# Reshaping a minibinder against a Vibrio DUF3024 protein

The target was a DUF3024 domain-containing protein from Vibrio. Its site ran along the N-terminal helix and took in neighbouring loops and the start of a later helix, mixing hydrophobic, polar and basic side chains.

Target sequence: MSVVNLILHQLEKAAELACHRRNQNLPFEVGTANYAVVEQGVVFMQNHYKMDSNHSDYSSVVAKITYTEHPLYWSLWLRQETQGTETWIPYEYLSGSRTLKEVIEVVVMDPHNSIWFQK

The starting minibinder, 92 residues long: SMTKKEIYEKLEEEAYEILEENGATEDEEIAVENMLNFLEVVVIGDEDYDGDDVTIDDQKEFLNFLIKSYFVSKKIGKKLRKLLDYYLKLLQ

The two are predicted to dock like this:
């Protein structure tokens, strides 16, 4: 397996574990955390449910982690909506790290309530 | 017999001992943190871990990448490779 594939494999597994950890402690009204693999990283989303429906209604993309190889570096981005336009902005409290663990812990813990609970 | 988690914890402890005993740089510490995080996530995982296990050679390849990327000294690199080789055999 190439180094790029090893990096992506690590990131995919880390994202899966992060969502698992969040879902263990999320209130039911927040929805469920999920992720998807993209070309150079992962995106995180929440699945939302209507209380008067038996079906998941929609997903909201909230964040992504991207990486570089040289140097190995992990960047954390938030999904921002401004006047109907959605963009990626760096997470202001930790835009990146040389370790994946530090970025994943921030996504899991959301210490400023601004990754999963965007206003 | 030791569980995977116990083997990982011993590996972690000894990796940090190598760094401390040899006066490791910040970059060398980051390389070790990345190696340990890779092993923790990919090898140890939890009950949701998929069956696409990386090989022993893949794990050594990742360590060699980190040694190169972080300019890990020959002395520390040799000790880390020996340490990883020993503990990967225990995980089999």
């Amino acid at each position: 397996m190439s180094v790029v594939n090893l990096i992506l494999h690590q990131l995919e597994k880390a994202a899966e574990l992060a969502c698992h950890r969040r879902n263990q402690n999320l209130p039911f009204e927040v929805g469920t955390a999920n992720y998807a693999v993209v070309e150079q990283g992962v995106v995180f989303m929440q699945n939302h449910y209507k209380m008067d429906s038996n079906h998941s209604d929609y997903s909201s993309v909230v964040a992504k982690i991207t990486y570089t190889e040289h140097p190995l570096y992990w960047s954390l981005w938030l999904r921002q909506e401004t006047q109907g336009t959605e963009t990626w902005i760096p997470y202001e409290y930790l835009s990146g790290s040389r370790t994946l663990k530090e970025v994943i812990e921030v996504v899991v813990m959301d210490p400023h309530n601004s990754i999963w609970f965007q206003k | 017999s030791m569980t995977k988690k116990e083997i990982y914890e011993k590996l972690e402890e000894e990796a940090y001992e190598i760094l401390e005993e040899n006066g490791a740089t910040e970059d060398e510490e980051i390389a070790v943190e990345n190696m340990l995080n890779f092993l923790e996530v990919v090898v140890i995982g939890d009950e949701d871990y998929d069956g696409d296990d990386v090989t022993i050679d893949d794990q050594k390849e990742f360590l060699n990448f980190l040694i190169k990327s972080y300019f890990v000294s020959k002395k520390i690199g040799k000790k880390l490779r020996k340490l990883l080789d020993y503990y990967l055999k225990l995980l089999q």

Every structure and every effect on binding described here was predicted by computation, not measured. The binder met the target mainly through its second and third helices and the loop between them. Each mutant was built on the running best and compared with it.

## F65Y+S69E

F65Y+S69E was predicted to bind better and became the running best. In helix 3, tyrosine kept phenylalanine's packing on target V3, I7 and L72, while adding contact with target H70 and a hydrogen bond to the backbone of target E69. The binder's new glutamate reached target H70 and P71, where serine had made no steady contact. Either replacement could have helped secure this loop.

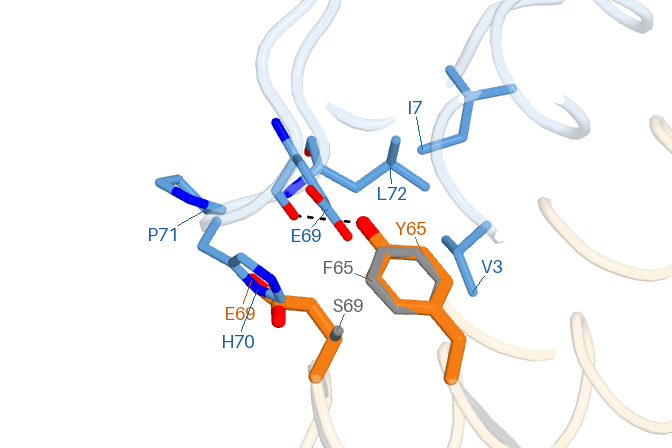
F65Y+S69E beside target V3, I7, E69, H70, P71 and L72, with old side chains gray, new ones orange and target residues blue. Only one of the repeated predictions is pictured each time, with dashes for its possible hydrogen bonds; the discussion ignores those that don't recur across predictions.

## Y65K+Y70R

With Y65K+Y70R, predicted affinity fell sharply, and the mutant was dropped. No reliable binding arrangement emerged. Lysine removed the ring covering target V3, I7 and L72, and arginine brought positive charge near target R98; both were plausible liabilities.

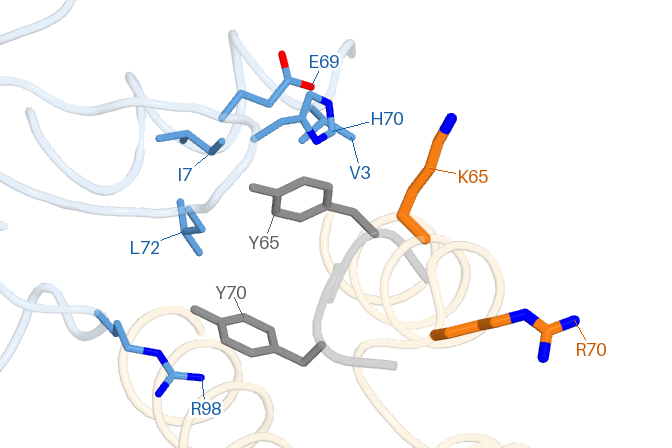
Y65K+Y70R laid onto the earlier pose, near target V3, I7, L72 and R98.

## N37H+F62Y

N37H+F62Y brought a predicted gain and was carried forward. In helix 2, histidine kept asparagine's hydrogen bond to target Q10 and lost one to the K101 backbone, but lay against both L100 and K101. In helix 3, tyrosine extended phenylalanine's contact from target L6 to I7 and also bonded to Q10. Polar rings may have suited this partly hydrophobic spot.

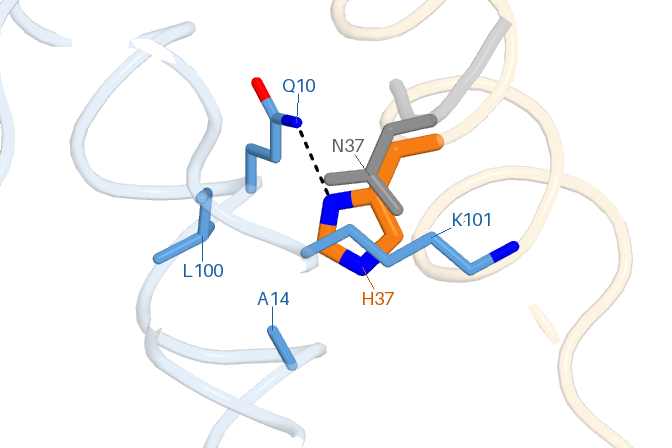
N37H among target Q10, A14, L100 and K101.

## I30V+L88F

I30V+L88F left predicted affinity about level and was not kept. Valine rested on target R98 and T99 as isoleucine had, so the extra carbon seemed dispensable. Binder position 88, in helix 4, made no lasting contact either way.

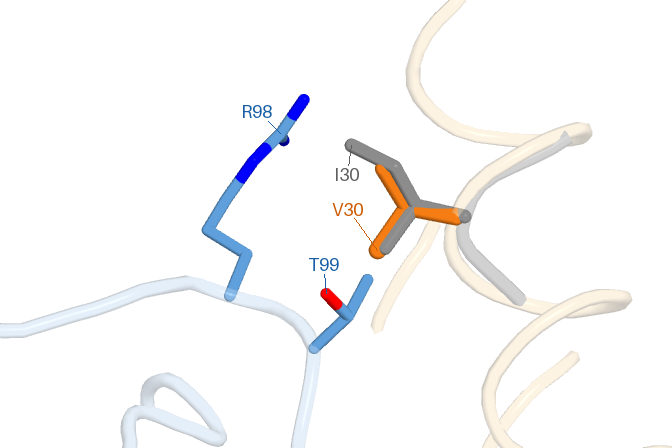
I30V beside target R98 and T99.

## I30T+F38R

I30T+F38R was predicted to bind about as well, and the running best stood. Threonine held target R98 but released T99. Arginine preserved phenylalanine's packing on target L6 and Q10, presumably through its long stem, and hydrogen-bonded to H9 and the L6 backbone, without net benefit.

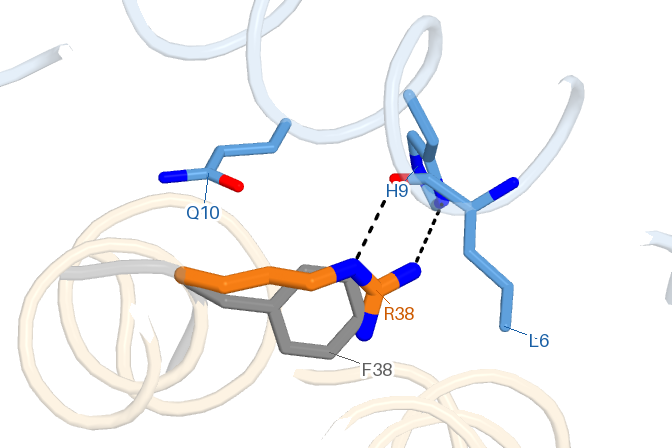
F38R near target L6, H9 and Q10.

## F38L+D46E+D52G

The modelled interface deteriorated with F38L+D46E+D52G, which was discarded. Leucine retained target Q10 but no longer reached L6. In the binder's loop, glutamate settled against target L17, while glycine gave up aspartate's hydrogen bond to H9. The lost contacts or a more flexible loop might have been responsible.

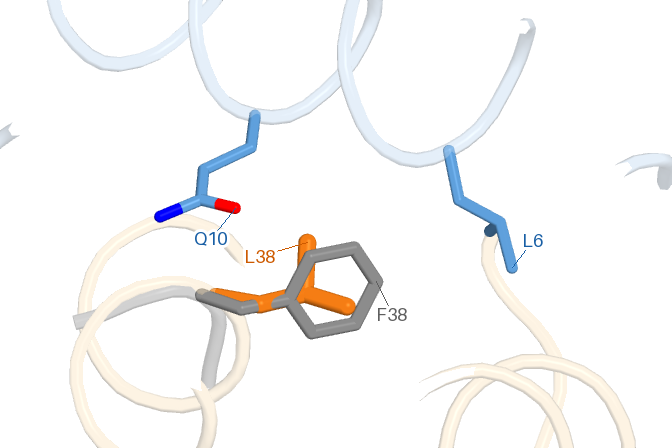
F38L beside target L6 and Q10.

## E33D+V42T

E33D+V42T made no appreciable predicted difference and was set aside. The shorter aspartate only grazed target T99. Threonine, valine's polar counterpart, exchanged packing on target H9, Q10 and K13 for a faint touch on H9. Those contacts apparently contributed little.

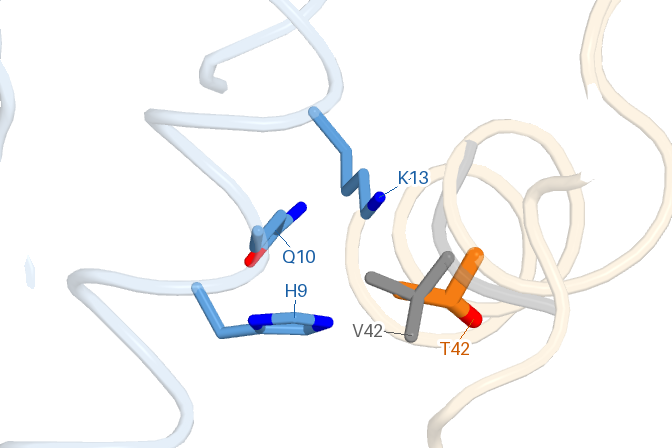
V42T near target H9, Q10 and K13.

## F38Y+D58F

Predicted affinity held steady with F38Y+D58F, so nothing was adopted. Tyrosine added a hydrogen bond to target H9. Phenylalanine lost aspartate's bond to the backbone of target M1, but covered M1, L6 and H9. The gains and losses may have cancelled.

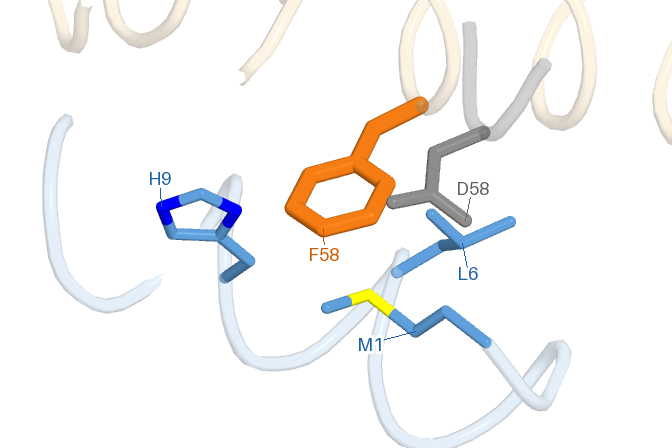
D58F against target M1, L6 and H9.

## D27P+D46N

D27P+D46N was neutral in the prediction and went no further. Proline abolished a salt bridge to target R98, suggesting that this charge pair was expendable. Asparagine, like aspartate before it, only brushed target L17.

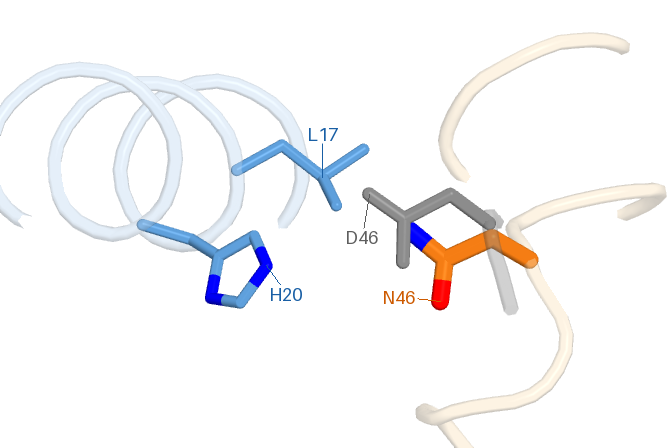
D46N near target L17 and H20.

## V42Y+Y49T

V42Y+Y49T was predicted to impair binding and was rejected. Tyrosine kept none of valine's contacts with target H9, Q10 and K13, and threonine lost the old loop tyrosine's packing on target E16, L17 and H20. Since V42T had been tolerated, excess bulk at binder position 42 or the missing ring at 49 seemed likelier causes than losing valine's contacts.

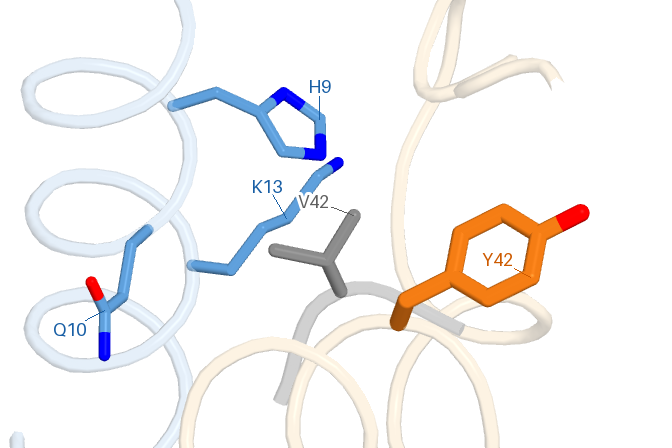
V42Y near target H9, Q10 and K13.

## E33Q+V41R+L66K

A large predicted loss ruled out E33Q+V41R+L66K. The model could not place this mutant with confidence. Binder V41 had nestled among target Q10, K13, A14 and L17, probably a poor place for a long cation. However, lysine also introduced charge near target L72, and glutamine replaced the acid beside T99, so the cause remained unresolved.

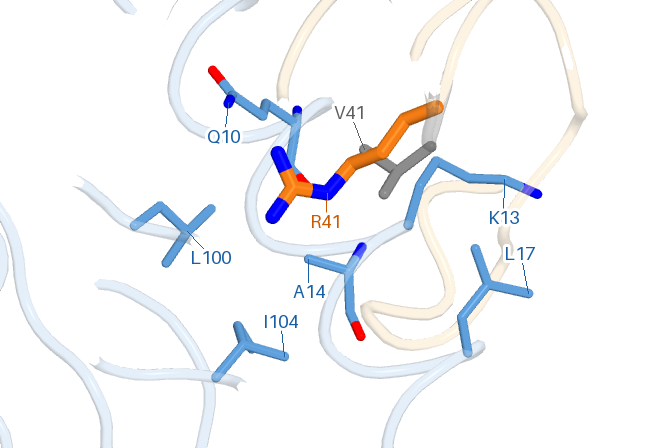
V41R laid onto the earlier pose, among target Q10, K13, A14 and L17.

## D27Y+D58W

D27Y+D58W was predicted to bind worse, leaving the running best in place. Tyrosine lost the salt bridge to target R98, while tryptophan left target M1 and lay on V4, L6 and H9. Binder V41 and V42 also slipped off target Q10. Given the tolerance of D27P and D58F, tryptophan's bulk may have shifted the binder.

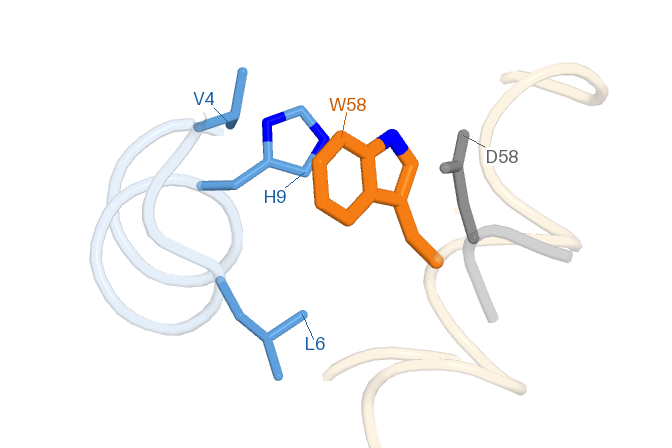
D58W near target V4, L6 and H9, with the old binder laid onto the new pose.

## F38Y+E40W

The modelled interface was no better or worse with F38Y+E40W, which was not retained. This time tyrosine packed only on target Q10, so losing L6 contact at this position was not necessarily costly. Tryptophan found no stable partner where glutamate had skimmed target K101.

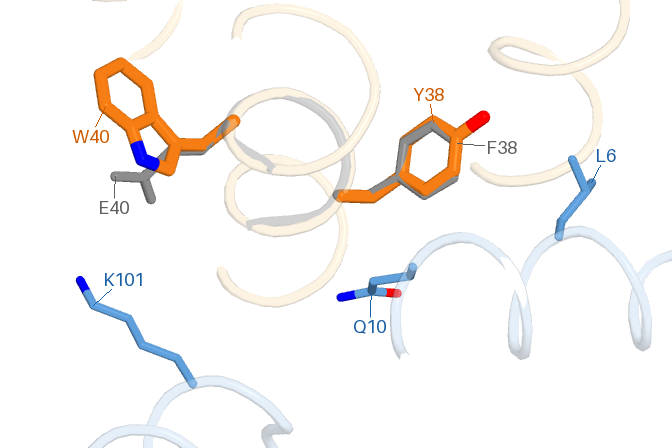
F38Y+E40W near target L6, Q10 and K101.

## H37Q+Y70H

Predicted affinity fell steeply for H37Q+Y70H, and it was abandoned. Glutamine kept target K101 but lost histidine's hydrogen bond to Q10 and its packing on L100. The new histidine at binder position 70 lost tyrosine's bond to the backbone of target R98 and gained nothing. Either change may have loosened the site, as binder V30's forerunner, I30, also came off target T99.

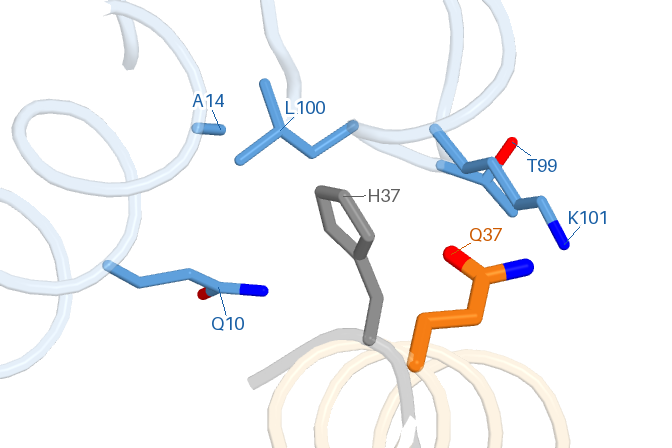
H37Q among target Q10, A14, T99, L100 and K101.

## E40Q+D46E+L66V

E40Q+D46E+L66V produced no clear predicted change and was passed over. Glutamine and valine lost only glancing contacts with target K101 and L72, respectively. Glutamate again reached target L17, making D46E a less likely cause of the earlier predicted loss.

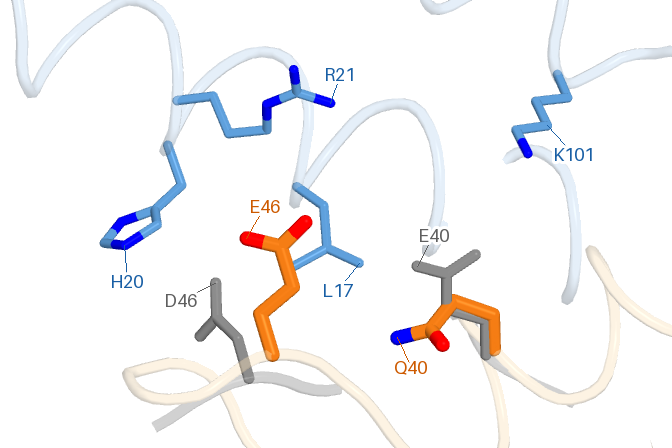
D46E+E40Q near target L17, H20, R21 and K101.

## I30D+V41H+V54F

For I30D+V41H+V54F, predicted binding stayed much the same, as did the running best. Aspartate still lay on target R98 and T99. Histidine reduced valine's snug fit to light contact with target K13 and L17, while phenylalanine in the binder's loop spread over target M1, L6 and H9, perhaps compensating.

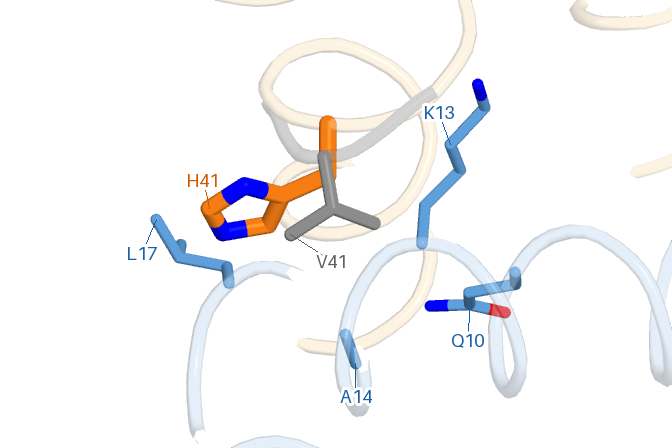
V41H near target Q10, K13, A14 and L17.

## I30V+G45A+Y70F

I30V+G45A+Y70F was predicted to improve binding and became the running best. Valine kept target R98 and T99. Alanine, which favors helices, set a methyl group on target L17, where glycine had hardly made contact. Phenylalanine traded tyrosine's backbone hydrogen bond for packing on target L72 and R98, and binder D46 gained a salt bridge to target K13. I30V's earlier neutral showing pointed toward the other replacements, without separating them.

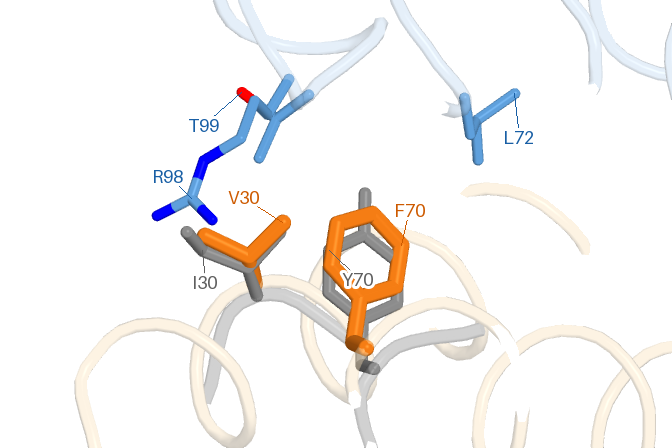
I30V+Y70F beside target L72, R98 and T99.

## Y62F+Y65F

Y62F+Y65F left the modelled interface about as good and was not adopted. Removing the hydroxyls cost hydrogen bonds to target Q10 and the target E69 backbone. Binder F62 kept target L6 but lost I7, and F65 kept all its packing. The rings thus seemed to matter more than their hydroxyls, hinting that S69E and N37H had driven the early predicted gains.

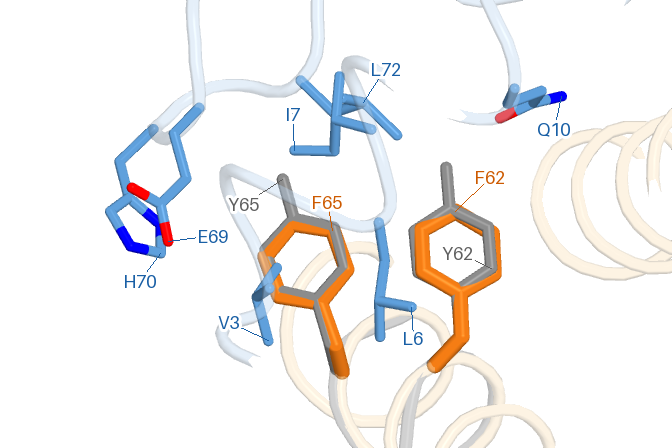
Y62F+Y65F near target V3, L6, I7, Q10, H70 and L72.

## The resulting design

The best design carried I30V+N37H+G45A+F62Y+F65Y+S69E+Y70F. It was predicted to bind far better than the start, with a confidently modelled interface.

Final sequence: SMTKKEIYEKLEEEAYEILEENGATEDEEVAVENMLHFLEVVVIADEDYDGDDVTIDDQKEYLNYLIKEFFVSKKIGKKLRKLLDYYLKLLQ

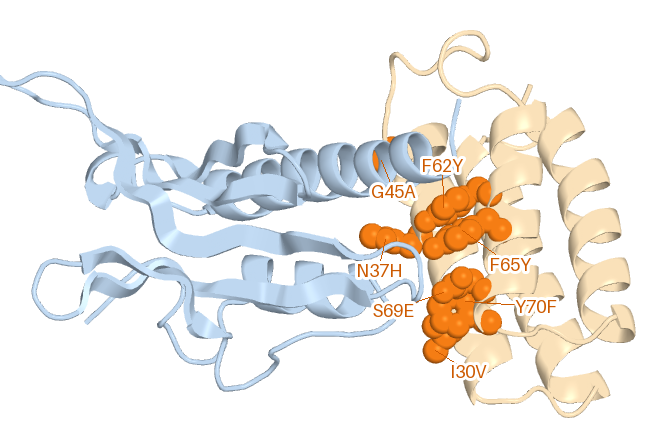
The final complex, with the target pale blue, the binder pale orange and side chains differing from the start as orange spheres.

## What this target wanted

The predictions favored aromatic rings at binder positions 62, 65 and 70, covering target V3, L6, I7, L72 and R98. Tyrosine or phenylalanine served at 62 and 65, and the best design had phenylalanine at 70. They also favored binder H37 between target Q10 and L100, binder E69 against target H70 and P71, and compact side chains at binder 41, 42 and 45 along the target's first helix. Binder positions 30 and 40 accepted varied chemistry.

The replacements to avoid appeared only in combinations, so individual blame stayed uncertain. The predictions most strongly disfavored mutants that put positive charge at binder 65 and 70 or at 41 and 66, or that paired glutamine at 37 with histidine at 70. They also went against mutants with tyrosine at 42, tryptophan at 58, or loop residues 49 and 52 cut down in size.